# Designing a minibinder for a Deinococcus VVA0879 family protein

Target: MSAAQERSVLRVITHAEWLAEAERLFGERGRDWPFRCVSCGGVQTGADFVALGMTPEQAAARVAMSCIGRWATDRGCDWTLGGLIGLHRVVVVFEDGRRQPVFEFATPDNAPAADHQVIGKRRVAP

Starting binder: NEEEELDRLIREMGFEKLSPEQRDRFIAIRASDMAEDIYYMYRNGELSPEQARALLEELFEKNKGILTEEEKELFRSLIERVQ

A model of the two together, with the target as the first chain:
């Protein structure tokens, strides 16, 4: 089994476990929690989304599942989790049984390699 | 304030602690984003017109009760632009 296949193994965690992990790594201010886009490897926070002019609801609904590059002109890519291609590596399970795919929290261990190519980047036809 | 609201909403993306209205807003925002994703996959040749239309219509029907009028107009526009 290759390292790439092992990194593709889906991690399923509860919402409580997700909260505890974020707080342990980054503190209690959710707006500062860094998420890593699975496609481009870029790092984004809820605060970054609000800085683009989004409401708190828009930022919170998007930051863990949609790359900021869908709205920003100078960074990121156009990826969103939950589409037809299942690239997510983490699923959060809530007490009512709902499941939400999310980007990983950004840590040094999941930083992209220098020669990383964007996974499944959409191409706009002319 | 908005910073504290953002912190709370990100922490509570777990739906159980969100109000019904906030849950609907999250679902509607994500559905609208997914609709644009489907449209761009069609534009990029990754979906046929028939596939894209079917997915957009299903997504719209599933969520239309919680969409704003602006969001409904987005869905209708994307569906029309597929063909």
């Amino acid at each position: 089994m290759s390292a790439a296949q092992e990194r593709s193994v889906l991690r399923v965690i509860t919402h409580a476990e997700w909260l505890a992990e974020a707080e342990r790594l980054f503190g209690e201010r959710g707006r500062d929690w860094p998420f890593r886009c699975v496609s481009c490897g870029g790092v984004q926070t809820g605060a970054d989304f609000v800085a683009l002019g989004m409401t708190p609801e828009q930022a919170a609904a998007r930051v863990a599942m949609s790359c900021i590059g869908r709205w920003a002109t100078d960074r990121g890519c156009d990826w969103t989790l939950g589409g037809l291609i299942g690239l997510h590596r983490v699923v959060v399970v809530f007490e009512d049984g709902r499941r939400q795919p999310v980007f990983e929290f950004a840590t040094p261990d999941n930083a992209p390699a220098a020669d990383h190519q964007v996974i499944g980047k959409r191409r706009v036809a002319p | 304030n908005e910073e504290e609201e953002l912190d709370r909403l990100i922490r509570e993306m777990g739906f159980e602690k969100l109000s019904p209205e906030q849950r609907d807003r999250f679902i509607a925002i994500r559905a609208s984003d997914m609709a644009e994703d489907i449209y761009y996959m069609y534009r990029n040749g990754e979906l046929s017109p028939e596939q894209a239309r079917a997915l957009l219509e299903e997504l719209f029907e599933k969520n239309k009760g919680i969409l704003t009028e602006e969001e409904k107009e987005l869905f209708r526009s994307l569906i029309e632009r597929v063909q």

Nothing here is measured: every structure and outcome is a computed prediction.

## Trial 1: E to L at position 5, M to Y at 13, D to E at 33

Q: How do these binder swaps compare with the starting design, our first reference?

A: The variant is predicted to bind far worse. Binder Y13 leaves target W18 and V102 for neighboring residues. Binder E33 keeps the salt bridge to target R62 but loses a backbone hydrogen bond to R70. Either change could be costly.

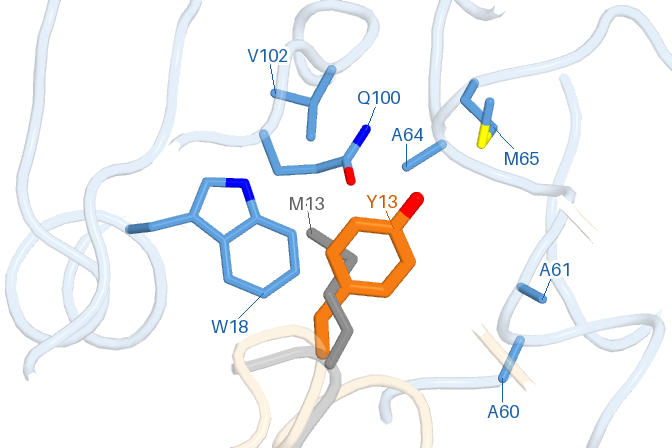
M to Y at position 13 near target W18 and V102, with the old side chain gray, the new orange and the target blue. In every panel, a dashed line is a polar contact in that particular model; the text counts only contacts that most of the models share.

## Trial 2: E to D at position 3, M to K at 13

Q: What does a charge at 13 bring?

A: The pair is expected to hurt. Binder D3 gains a salt bridge to target R31, but D7 loses its own. Binder K13 sits against target W18, A64 and F94, nonpolar surroundings that probably suit a charge poorly.

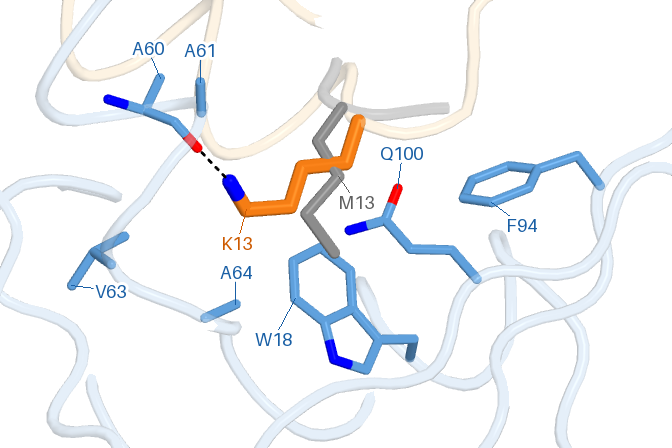
M to K at position 13, with target W18, A64 and F94.

## Trial 3: L to M at position 6, D to N at 37

Q: Do such similar side chains make a difference?

A: They are predicted to diminish binding. Binder M6 loses leucine's contact with target A60, and neutral N37 cannot keep the salt bridge to target R122.

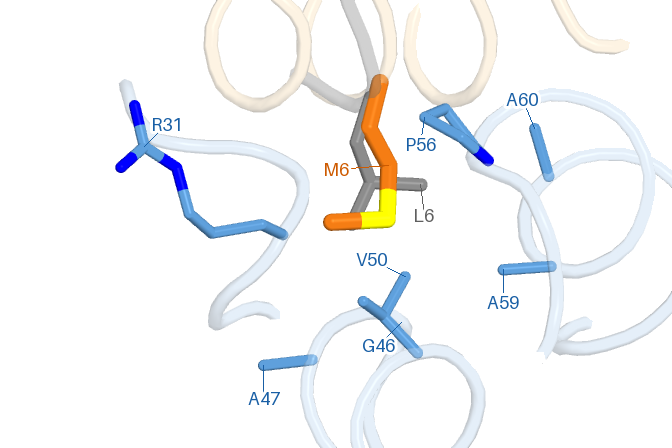
L to M at position 6, with target R31, P56 and A60.

## Trial 4: R to K at position 11, E to I at 12, F to L at 15

Q: How does the binder take these swaps?

A: It is predicted to bind worse. Binder K11 preserves arginine's contacts and adds a hydrogen bond to target E28's backbone. The smaller binder L15 mostly withdraws from target R98, one possible cause.

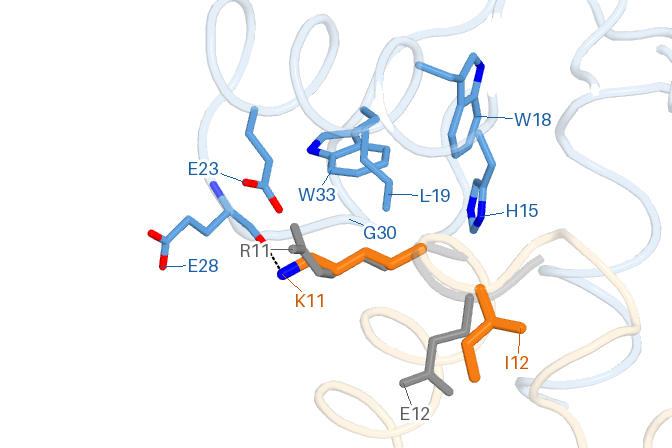
R to K at position 11 and E to I at 12, with target H15, E23 and W33.

## Trial 5: R to H at position 25, M to L at 34

Q: What follows from editing the second helix?

A: These swaps are expected to hurt. Binder H25 gains a hydrogen bond to target E57, and L34 settles against target G82. With small gains and losses elsewhere, the contacts offer no clear explanation.

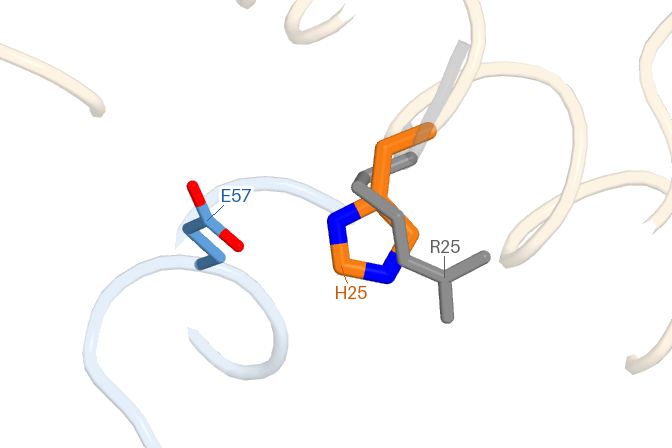
R to H at position 25, with target E57.

## Trial 6: E to S at position 5, R to K at 11, D to W at 33

Q: How does a large ring at 33 fare?

A: This combination is predicted to diminish binding sharply, and its placement on the target is uncertain. Tryptophan cannot form binder D33's salt bridge to target R62, a plausible contributor.

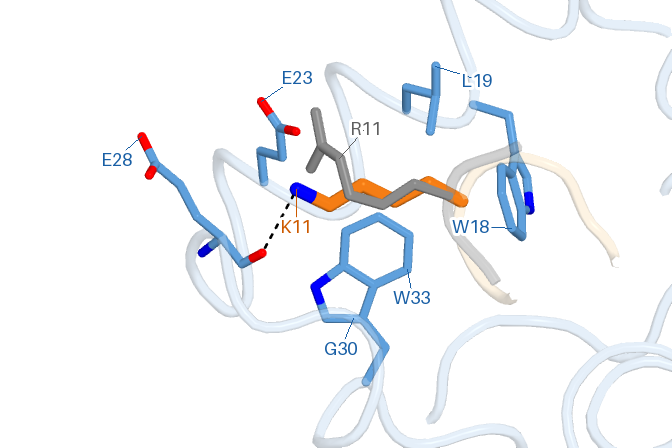
R to K at position 11, with target L19, E23 and W33.

## Trial 7: R to P at position 11, F to Q at 26, R to K at 30

Q: What happens when both arginines change?

A: The design is predicted to bind much worse. Binder P11 gives up target L19 and the E23 salt bridge, while binder K30 loses hydrogen bonds to target A61 and Q100. Binder Q26's new hydrogen bonds apparently cannot compensate.

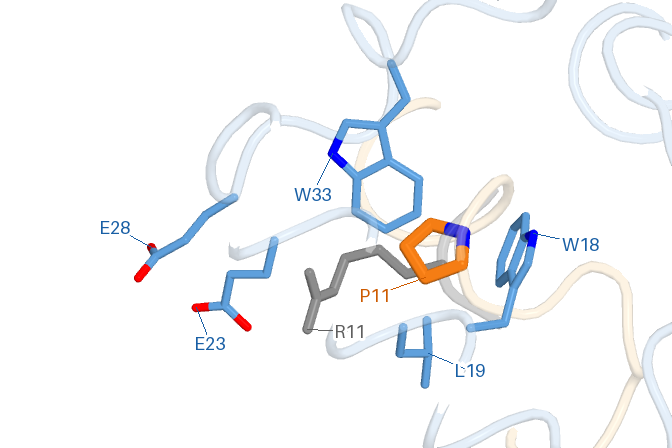
R to P at position 11, with target L19, E23 and W33.

## Trial 8: R to K at position 11, R to P at 30, M to A at 41

Q: What do shorter side chains do here?

A: They are expected to hurt. Binder K11 retains its partners, but P30 only grazes target A61 and M65, and A41 no longer reaches target L84. Proline may also strain the binder's second helix.

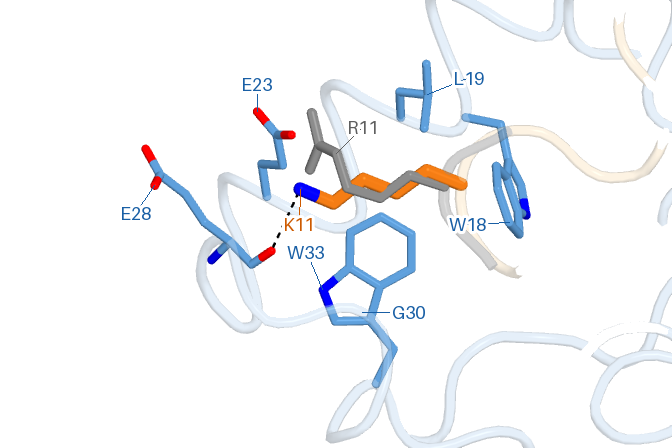
R to K at position 11, with target E23, E28 and W33.

## Trial 9: E to D at position 3, M to L at 13, R to M at 30

Q: How does this more hydrophobic binder compare?

A: It is predicted to bind far worse. Binder L13 adds contacts with target V92 and F94, but M30 loses arginine's hydrogen bonds and most of its packing, the likelier problem.

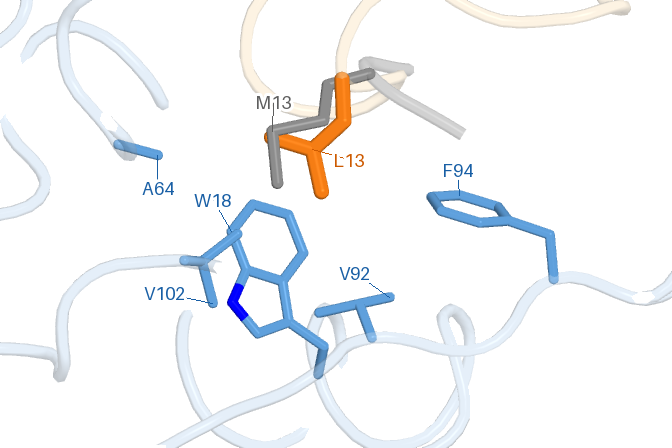
M to L at position 13, with target W18, V92, F94 and V102.

## Trial 10: D to T at position 7, R to E at 11, R to Q at 43

Q: What comes of redistributing charge?

A: The swaps are expected to hurt badly, and no reliable bound arrangement emerges. Binder R11 pairs with target E23 in the reference, so a glutamate there could bring repulsion.

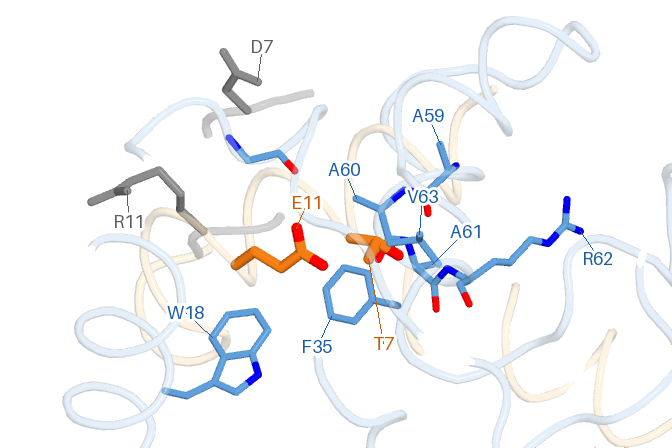
R to E at position 11 and D to T at 7, laid onto the reference pose near target W18 and G30.

## Trial 11: G to W at position 14, D to F at 33, Y to D at 40

Q: What is the effect of rearranging the aromatics?

A: It is predicted to diminish binding greatly, leaving the docking unresolved. The binder loses D33's charge and a flexible loop glycine, and either might matter.

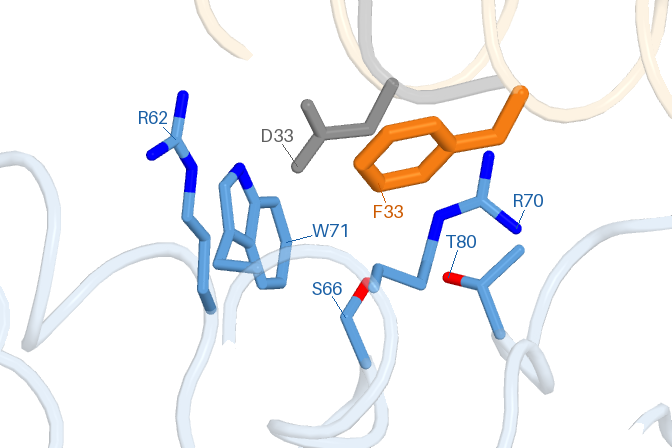
D to F at position 33, with target R62, R70 and W71.

## Trial 12: M to L at position 13, L to I at 47, L to T at 55

Q: How does L13 fare with different companions?

A: This design is predicted to bind better and becomes the reference, carrying all three swaps forward. Binder L13 keeps target W18 and V102 and adds V92 and F94, while I47 and T55 retreat from target L84. Fuller hydrophobic packing at 13, with binder R30 intact this time, may explain the gain, though no swap is tested alone.

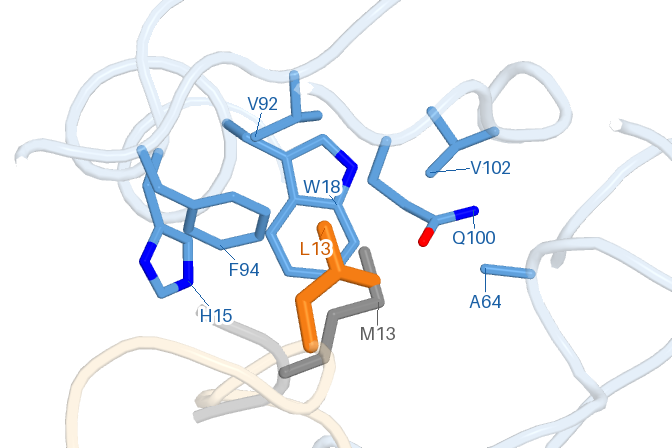
M to L at position 13, with target W18, V92, F94 and V102.

## Trial 13: E to D at position 3, D to L at 33, N to Y at 44

Q: Can leucine stand in for aspartate at 33?

A: The set is expected to hurt considerably. Binder L33 rests against target R62, W71 and T80, but the salt bridge and backbone hydrogen bond disappear. Packing seems a poor substitute here.

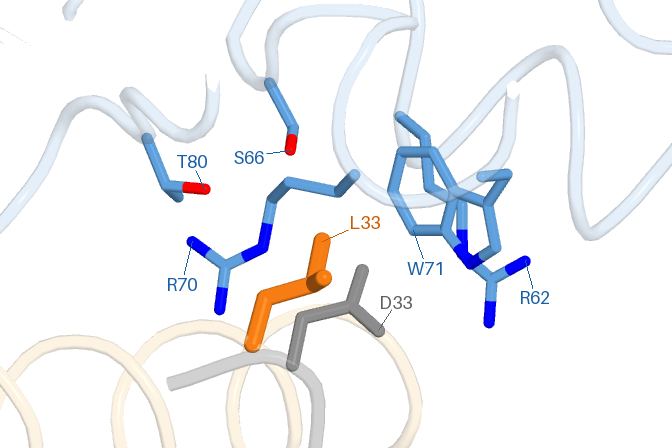
D to L at position 33, with target R62, W71 and T80.

## Trial 14: Q to N at position 22, I to L at 29, D to Y at 37

Q: What does reshaping the second helix's face do?

A: The variant is predicted to bind far worse. Binder L29 loses target R62, while Y37 gains target D78, W79 and T80. These contacts hardly explain so large a drop.

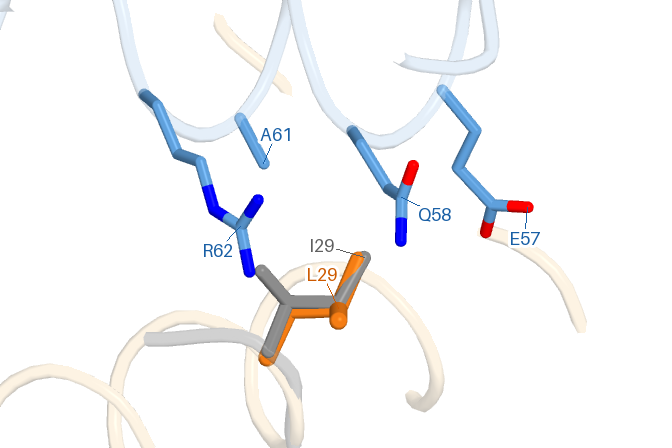
I to L at position 29, with target Q58, A61 and R62.

## Trial 15: L to I at position 13, E to Y at 16

Q: How does the binder's first loop respond?

A: The pair is predicted to diminish binding steeply. Binder I13, branching nearer the backbone, loses target V102. Binder Y16 loses a hydrogen bond to target H15, so shape at 13 may be only part of the cause.

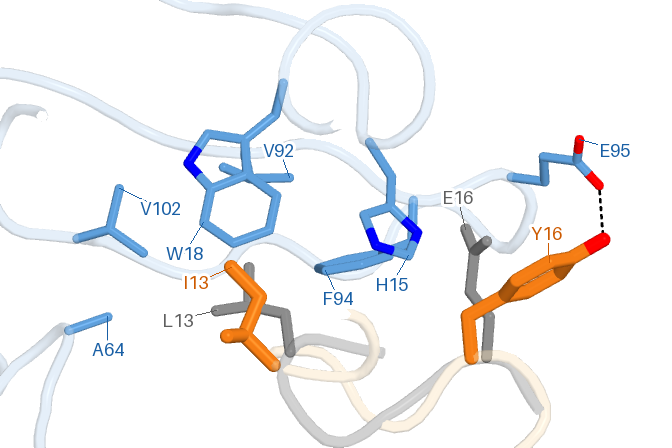
L to I at position 13 and E to Y at 16, with target H15, F94 and V102.

## Trial 16: D to Q at position 7, R to W at 30, R to S at 43

Q: What happens when three charges go?

A: The design is predicted to bind much worse, with no dependable model of the complex. Tryptophan probably cannot reproduce binder R30's hydrogen bonds to target A61 and Q100.

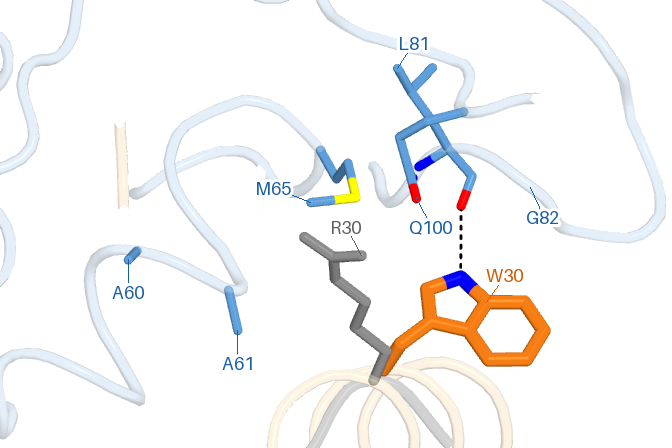
R to W at position 30, with target A61, M65 and Q100.

## Trial 17: D to P at position 7, F to L at 26

Q: What do proline and a smaller hydrophobe do?

A: Together they are predicted to boost binding, and both enter the reference. Binder P7 still lies against target R29 and R31 but surrenders aspartate's salt bridge and hydrogen bonds. Binder L26 loses target A60, while G14 gains a backbone hydrogen bond to target R98. The contacts do not readily explain the improvement.

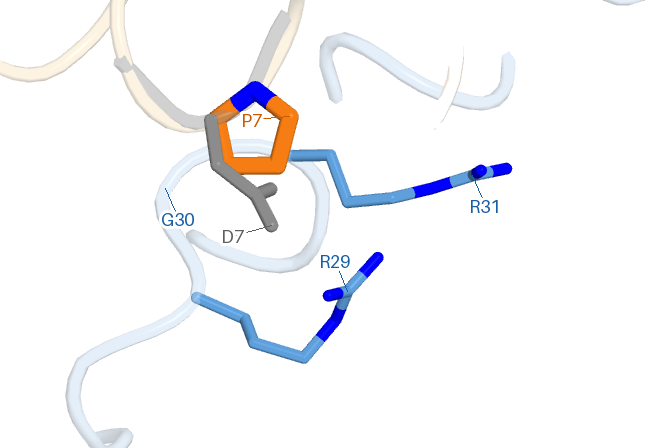
D to P at position 7, with target R29, G30 and R31.

## Trial 18: R to K at position 11, L to F at 13, R to K at 30

Q: How do these chemically conservative swaps compare?

A: They are expected to hurt greatly. Binder K11 keeps its contacts, but F13 loses target V92, and K30 loses the hydrogen bond to target A61's backbone. Matching charge or hydrophobicity seems insufficient.

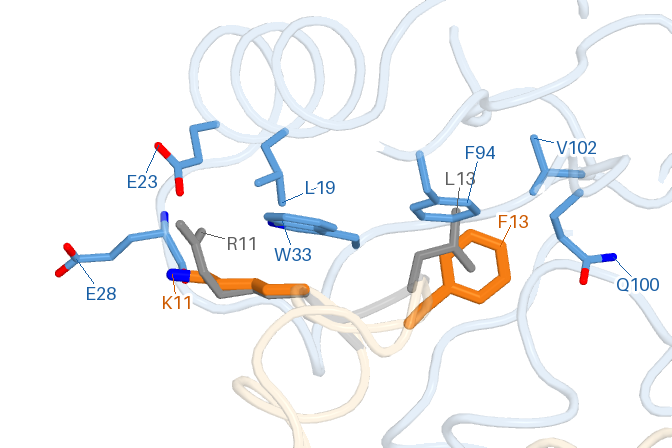
R to K at position 11 and L to F at 13, with target E23, F94 and V102.

## What this target wants

The best design, from trial 17, carries P7, L13, L26, I47 and T55 and is predicted to bind far better than the start.

Final binder: NEEEELPRLIRELGFEKLSPEQRDRLIAIRASDMAEDIYYMYRNGEISPEQARATLEELFEKNKGILTEEEKELFRSLIERVQ

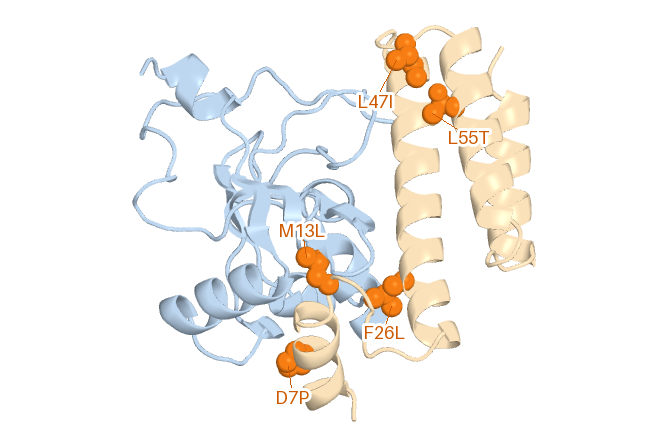
The final complex, with the target pale blue, the binder pale orange and the changed side chains as orange spheres.

The predictions favor a hydrophobic core of binder L6, L9, I10, L26 and I29 around the target helix spanning P56 to V63, plus leucine at 13 against target W18, V92, F94 and V102. Binder position 7 can do without its charge, as proline shows alongside L26.

They also favor keeping three charged binder residues: R11 for target E23, R30 for hydrogen bonds to target A61 and Q100, and D33 for target R62 and R70. Every variant replacing one of them is predicted to bind worse, even with the charge preserved.

The predictions argue against aromatic, charged or beta-branched side chains at binder position 13, and against trading D33's salt bridge for bulk. Since swaps always come in groups, these preferences remain inferences.